# Designing a nanobody against a DUF4286 family protein

The target, a DUF4286 family protein from Flavobacteriales: MAILSITFHTEEHKINDWNSFLEEELLEIIKNFSRKYIISEVESEMLSEGKNTNVLLFFDNQSDRIYFLENELPHISNKIFDKFSESVLIFNTFLNKIESNI

The starting nanobody, numbered sequentially along the chain: QVQLVESGGGPVEAGGSLRLSCAASGRTEYIMQMAWFRQAPGKEREFLSVLFWYAGRRSIADSVKGRFTMSRDPAKITVYLQMNGLKPEDTAVYYCAAIENVFLLHPLPARFYRDWGQGTQVTVSS

Folding the sequences together gives this model.
């Protein structure tokens, strides 16, 4: 099982617009991927400003994760950039499952 | 912790060509963008070209469009800058840079690039 951790960092002045975008557009996009996911608001101890939203996407293998990066994430990135420019940044981390009880 | 190593710089006469290379090593799977910048004496770093690694798209600055071409070798984590029709004003240190983890399909200012090579000098004589 391969995992993609996507963190959307939103600057303070765009948090309200981001929350609307998340509720109205991004959640629907993520639901339509037909993949297991977890969407979370990140609790930040070290940030003085802004908000982080995390999405974990679960893939059967690394090839499916690469396909997502090549073919699906670019469309999401463009939609976010059109609305937020540099006020929302998209951070990716590749994770591979070692163990889980859920 | 990506390491970037540029090569291919040197002296060249006006109208000539050079091909710069940048080889990446370390945790290269996290590279989202690789870019070329240059810095002439007394000037800020100038964006030249970027490759969006996973999307396979490229962008090039208007100032060098038609003369410079960026490409990659996917079998090696290596990007190239083919520079044709070189002019004395192209004299600069050329830098390879990378963004890890940030997925944007638009050119970004130099401050977003965390990984930088040491640079390679290109000197164009008239």
């Amino acid at each position: 099982m391969a995992i993609l951790s996507i963190t959307f960092h939103t600057e303070e002045h765009k948090i309200n617009d981001w929350n609307s975008f998340l509720e109205e557009e991004l959640l629907e996009i993520i639901k339509n991927f037909s993949r297991k996911y977890i969407i979370s608001e990140v609790e930040s101890e070290m940030l003085s400003e802004g908000k982080n939203t995390n999405v974990l996407l679960f893939f059967d293998n690394q090839s499916d994760r690469i396909y997502f990066l090549e073919n699906e994430l670019p469309h999401i990135s463009n939609k976010i950039f059109d609305k937020f420019s540099e006020s929302v940044l998209i951070f990716n981390t590749f994770l591979n499952k070692i163990e889980s009880n859920i | 912790q990506v390491q970037l190593v540029e090569s291919g710089g040197g002296p060249v006469e006006a109208g000539g060509s050079l091909r710069l290379s940048c080889a990446a090593s370390g945790r290269t799977e996290y590279i989202m963008q690789m870019a070329w910048f240059r810095q002439a004496p007394g000037k800020e770093r100038e964006f030249l070209s970027v490759l969006f690694w996973y999307a396979g798209r490229r962008s090039i600055a208007d100032s060098v469009k038609g003369r410079f071409t960026m490409s990659r070798d996917p079998a090696k984590i290596t990007v190239y800058l083919q520079m044709n029709g070189l002019k004395p004003e192209d004299t600069a240190v050329y830098y390879c840079a990378a963004i890890e983890n940030v997925f944007l399909l638009h050119p970004l200012p130099a401050r977003f690039y965390r990984d930088w090579g040491q640079g390679t000098q290109v000197t164009v004589s008239s």

All structures here are computer models, and their binding effects are predicted rather than measured.

## 1. Y54V, A55W and H106S

If the binder carries Y54V, A55W and H106S together, does it bind more strongly?

Prediction: No, binding weakens, so the starting design remains the incumbent.

In the binder's CDR2, Y54 lies against target I66, L69 and E70, while A55 grazes target P74. In CDR3, H106 rests on target F81. The mutant has no reliable modelled placement. Removing aromatic rings or adding bulk at 55 could be responsible, but the effects cannot be separated.

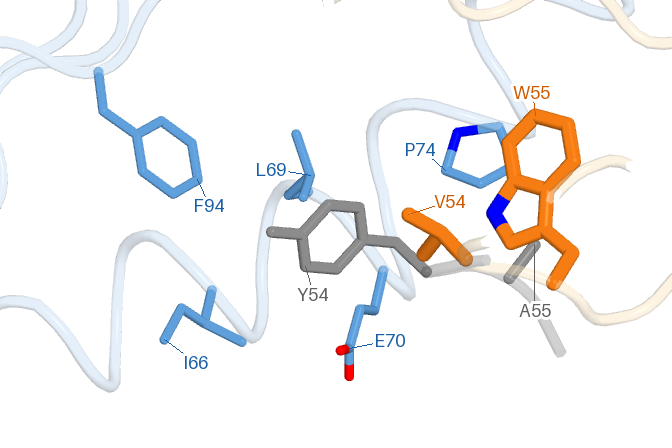
Y54V and A55W near target I66, L69, E70, P74 and F94, with old side chains gray, new ones orange and target residues blue. In every panel, a dashed line is a polar contact in that particular model; the text follows the consensus of the predictions, so the two can differ.

## 2. F103W

Does F103W strengthen binding?

Prediction: No, binding gets weaker, and the incumbent stays.

The binder's F103, in CDR3, nestles among target helix residues L69, L73, P74 and S77 and strand residue I90. Its backbone hydrogen-bonds to S77 and to the backbone of I90. With tryptophan, the model finds no convincing arrangement, suggesting that a double ring suits this site poorly.

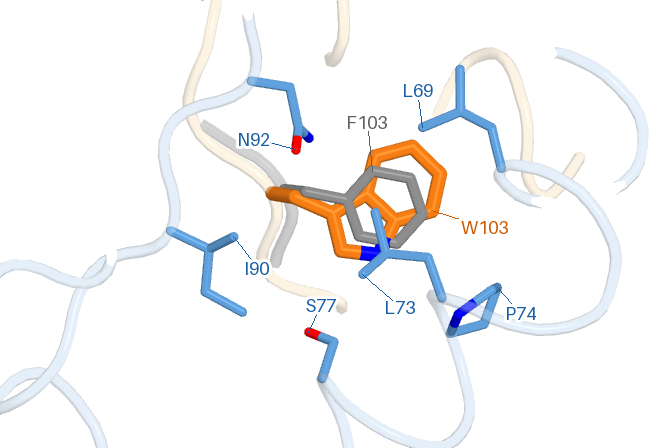
F103W with target L69, L73, P74, S77, I90 and N92.

## 3. F112L

In your view, is F112L a gain or a loss for binding?

Prediction: Seemingly neither, and the incumbent is unchanged.

Neither phenylalanine nor leucine at this CDR3 position keeps a steady contact with the target, which probably explains why the ring is dispensable.

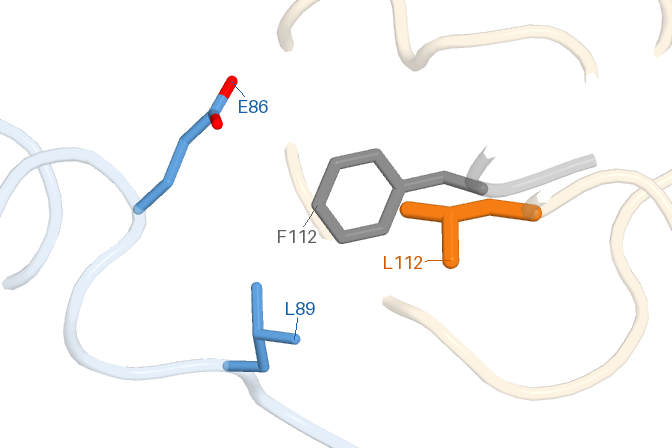
F112L with target E86 and L89.

## 4. M32I

Is M32I bad news for binding?

Prediction: Yes, binding suffers, and the mutation is dropped.

The binder's M32, in CDR1, leans on target F94, whereas the isoleucine mutant cannot be placed with confidence. Both side chains are hydrophobic, so methionine's slender, flexible shape may be what matters.

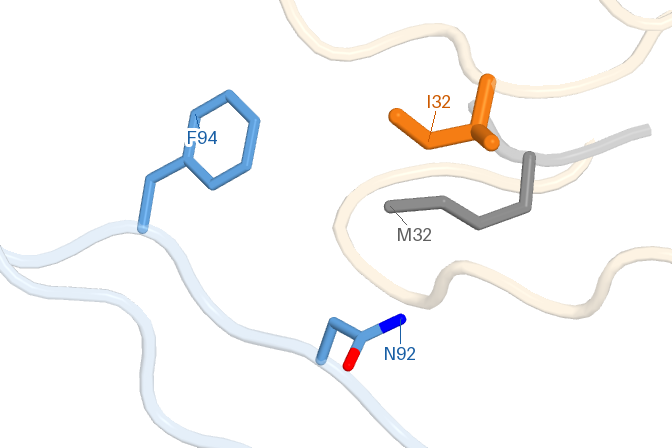
M32I with target N92 and F94.

## 5. V102L

If the binder carries V102L, does its hold on the target tighten?

Prediction: Yes, it gets much stronger, and this mutant becomes the incumbent.

V102, in CDR3, touches F91 on the target's strand. Leucine keeps that contact and also reaches target L89, while the binder's N101 gains a hydrogen bond to the backbone of target N92. The longer side chain likely covers more hydrophobic surface and seats the loop better.

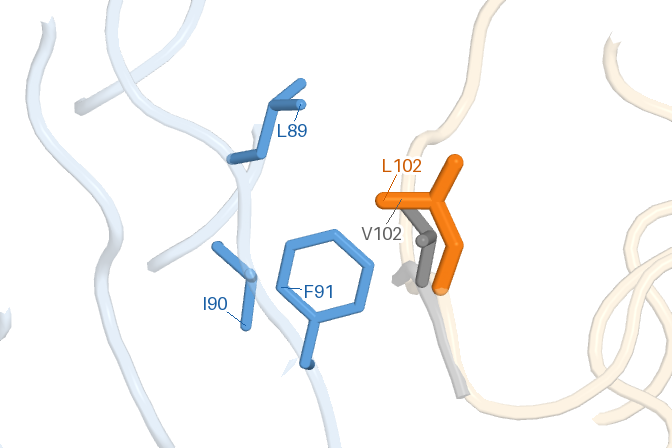
V102L with target L89, I90 and F91.

## 6. L105M

Does L105M strengthen binding?

Prediction: No, binding stays about the same, and leucine remains.

Both side chains at this CDR3 position rest on P74 of the target helix. They are similar in size and hydrophobicity, so they plausibly do the same job.

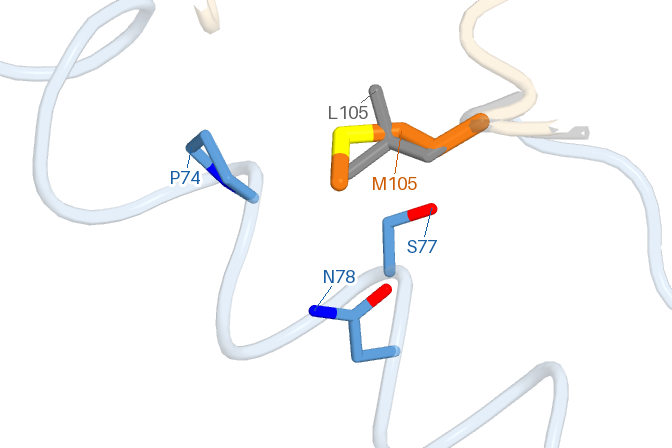
L105M with target P74, S77 and N78.

## 7. E29W

Would you call E29W a gain or a loss?

Prediction: Seemingly a wash, so the incumbent holds.

The binder's E29, in CDR1, lies against target F94, and so does tryptophan. The neighboring Y30 picks up a contact with target T93. An aromatic partner for F94 brings no evident benefit, perhaps because this spot stays exposed to water.

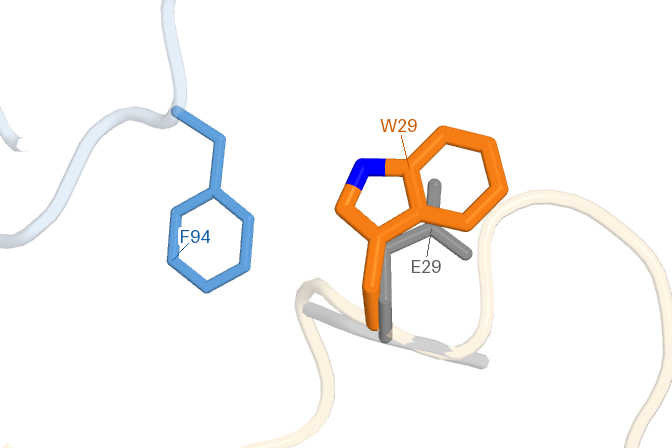
E29W with target F94.

## 8. N101H

Does N101H spell trouble for binding?

Prediction: No, binding rises, and this mutant takes over as the incumbent.

The binder's N101, in CDR3, pairs backbone to backbone with target N92 and also hydrogen-bonds to that backbone through its side chain. Histidine preserves both interactions. The gains appear in CDR1, where Y30 now touches target T93 and hydrogen-bonds to the backbone of target F94, and M32 meets target N92. The histidine ring may help settle CDR1 against the strand.

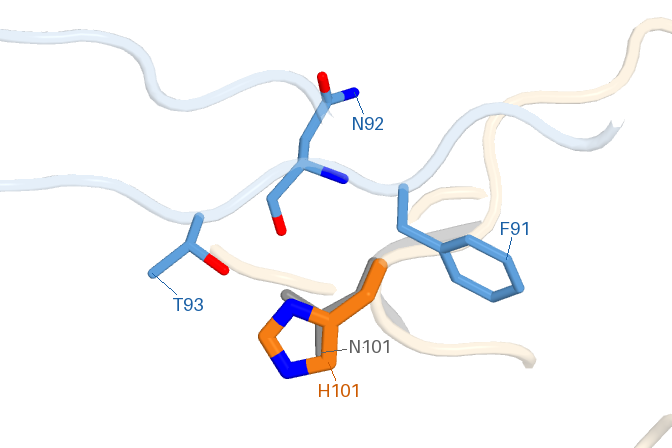
N101H with target F91, N92 and T93.

## 9. F103W alongside H101 and L102

If the present incumbent carries F103W, does binding get stronger?

Prediction: No, it weakens instead, and phenylalanine stays.

The binder's F103 now sits against target L73, P74, S77 and I90, with its backbone paired to I90. Tryptophan retains all this, reaches target L69 and hydrogen-bonds to S77. These added contacts do not explain the loss, though the larger ring may fit with some strain.

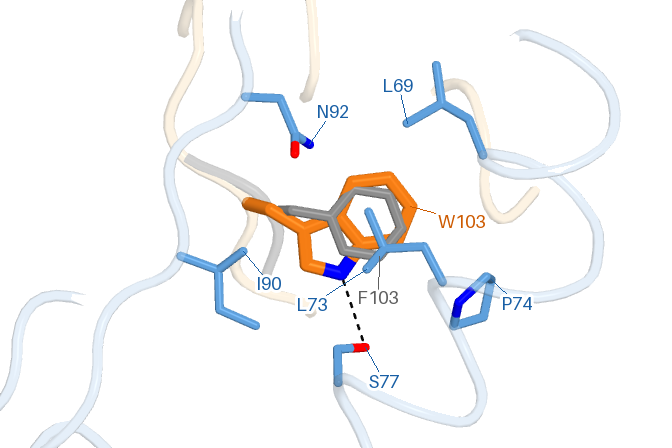
F103W with target L69, L73, P74, S77, I90 and N92.

## 10. A55I

Does A55I strengthen binding?

Prediction: No, binding gets much weaker, and alanine is kept.

The binder's A55 only brushes E70 and P74 on the target helix. Isoleucine presses against both, while binder Y54 gains contact with target I66 and binder F103 with target L69. Again, more contact does not mean a better prediction. A branched hydrophobic group may crowd the helix or shield the charged E70 from water.

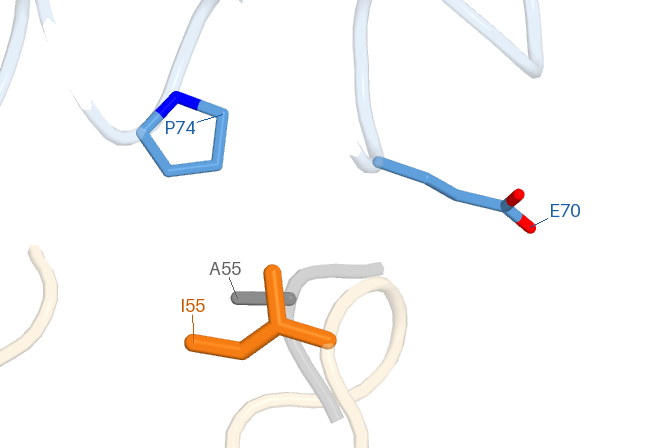
A55I with target E70 and P74.

## 11. L105M alongside H101 and L102

On this incumbent, would you judge L105M a gain or a loss?

Prediction: Seemingly neither, so the mutation is not carried forward.

Leucine touches target P74, and methionine this time extends to target N78 as well. Brushing a polar side chain apparently adds little.

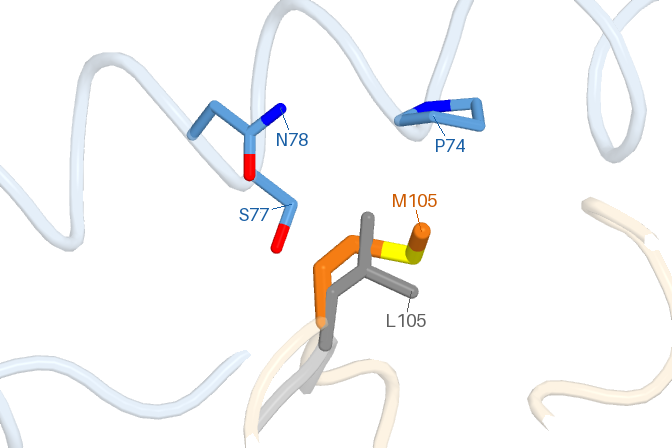
L105M with target P74, S77 and N78.

## 12. M32W

Is M32W bad news for binding?

Prediction: Yes, binding suffers badly, and the incumbent stands.

The binder's M32 now rests against target N92. With tryptophan there, no dependable model of the complex emerges. Taken with M32I, this suggests a space that accommodates a flexible chain better than a branched or bulky one.

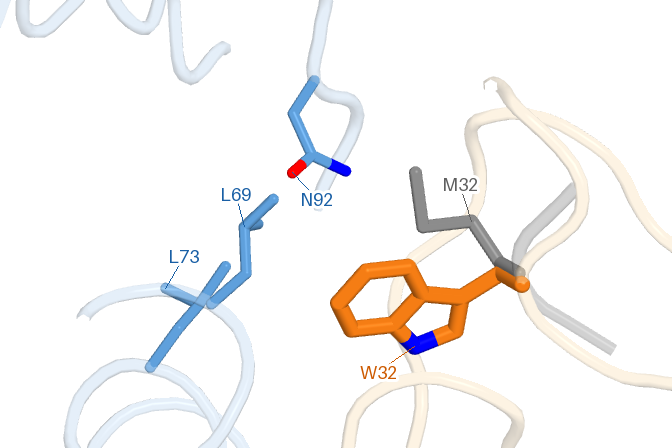
M32W with target L69, L73 and N92.

## 13. L104S, L105M and H106K

If the binder carries L104S, L105M and H106K together, does it bind more strongly?

Prediction: Yes, binding strengthens, and all three mutations pass into the new incumbent.

In the incumbent's CDR3, L104 and H106 both touch target F81, and L105 touches target P74. In the mutant, S104 merely skims target S77, M105 spans P74 and N78, and K106 keeps the contact with F81, as lysine's long hydrocarbon stem allows. Farther along the loop, binder R111 forms a salt bridge with target E86.

That charge pair may contribute, but no single mutation can take the credit. L105M alone makes little predicted difference, and the other two are not tested separately.

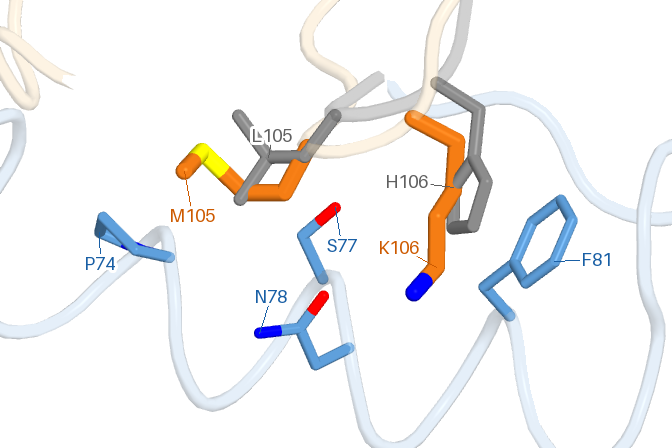
L105M and H106K with target P74, S77, N78 and F81.

## 14. P109Y

Does P109Y strengthen binding?

Prediction: No, binding gets far weaker, and proline remains.

The binder's P109, in CDR3, makes only glancing contact with E86 in a target loop, yet the tyrosine mutant has no trustworthy placement. Proline restricts the backbone and may hold CDR3 in shape, including the nearby R111. Tyrosine could also simply be too large.

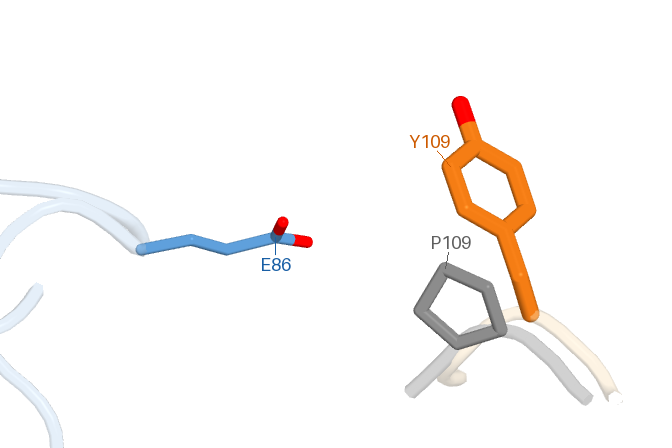
P109Y near target E86, with the mutant laid onto the earlier design's pose.

## 15. F103L

What is your verdict on F103L, gain or loss?

Prediction: Seemingly a large loss, so the incumbent is retained.

Leucine keeps the packing and backbone pairing with target I90 but gives up phenylalanine's contacts with target L73, P74 and S77. The whole binder shifts: its Y30 loses target T93 and F94, and its M105 leaves target P74.

Binder M32 now meets target F94 and binder R57 hydrogen-bonds to target N78, but binder R27 comes close to the like-charged target R65. Leucine seems too small to bridge strand and helix.

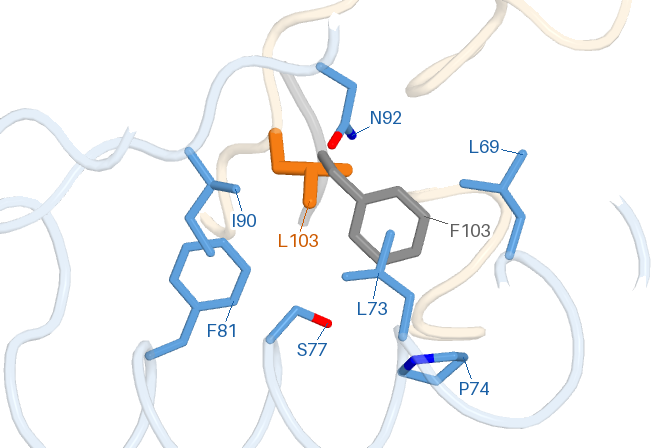
F103L with target L69, L73, P74, S77, F81, I90 and N92.

## 16. F103Y

Does F103Y hurt binding?

Prediction: Yes, binding suffers, and F103 stays.

Tyrosine keeps phenylalanine's contacts, touches target L69 and hydrogen-bonds to its backbone. The contacts alone do not account for the decline. Burying a hydroxyl in a largely hydrophobic site may cost more than the new bond repays.

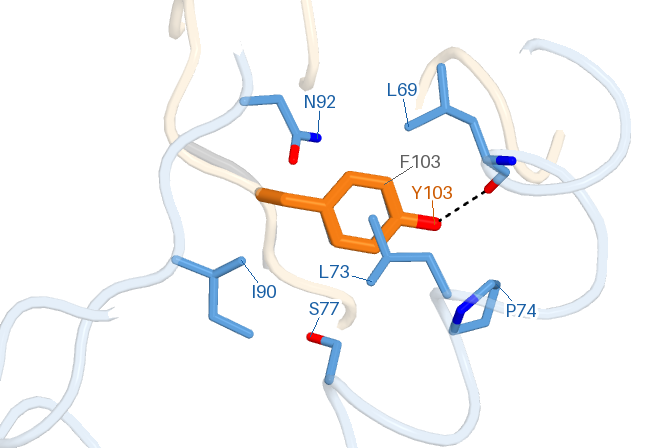
F103Y with target L69, L73, P74, S77, I90 and N92.

## 17. M105W

If the binder carries M105W, does binding get stronger?

Prediction: No, it weakens sharply, and methionine is kept.

The binder's M105 lies across target P74 and N78. Tryptophan leaves P74, settling against target S77 and N78 and hydrogen-bonding to the latter. Leucine and methionine both cover P74, so losing that nonpolar contact to a bulky ring may be the problem.

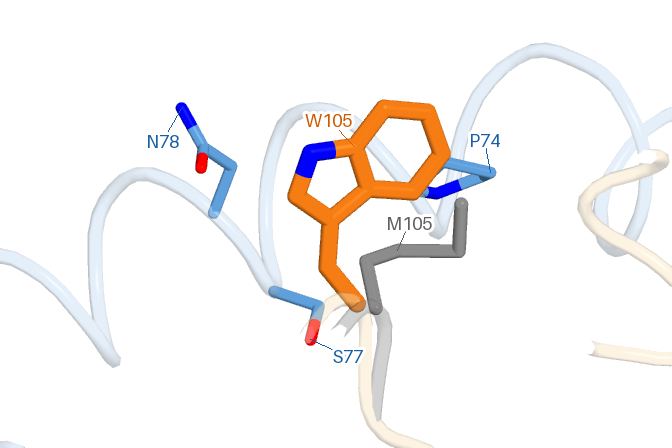
M105W with target P74, S77 and N78.

## The resulting design

The best design is mutant 13, which carries N101H, V102L, L104S, L105M and H106K. It has a confidently modelled interface and is predicted to bind far better than the starting nanobody.

Its sequence: QVQLVESGGGPVEAGGSLRLSCAASGRTEYIMQMAWFRQAPGKEREFLSVLFWYAGRRSIADSVKGRFTMSRDPAKITVYLQMNGLKPEDTAVYYCAAIEHLFSMKPLPARFYRDWGQGTQVTVSS

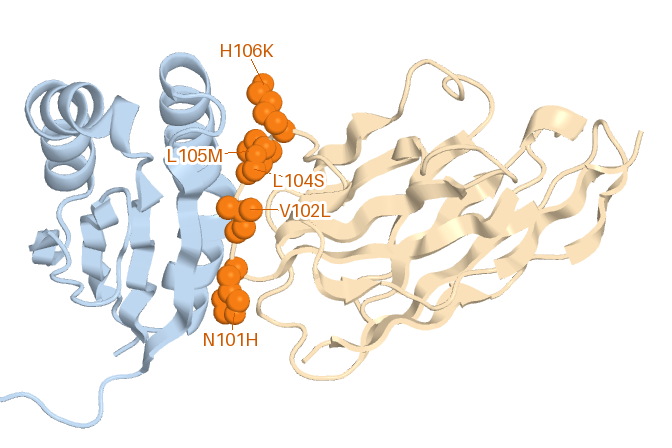
The final complex, with the target pale blue, the binder pale orange and side chains that differ from the start as orange spheres.

## What this target wants from a binder

The predictions favor a CDR3 that pairs with the target's strand while reaching across to its helix. At the center is binder F103, whose plain aromatic ring does better than leucine, tyrosine or tryptophan. Beside it, L102 covers target L89 and F91, and H101 hydrogen-bonds to the backbone of target N92.

Around this core, the models favor leucine or methionine at binder position 105, over target P74. The binder's S104, M105 and K106 are supported as a set, accompanied by a salt bridge from binder R111 to target E86. Binder Y30 lies on target T93 and F94, and binder Y54 on target L69 and E70, though neither is tested alone. Binder positions 29 and 112 tolerate the mutations tried.

The predictions also favor keeping the binder's flexible M32, small A55 and rigid P109. They argue against added bulk at binder positions 32, 55, 103, 105 and 109, even where a larger side chain brings new contacts or hydrogen bonds.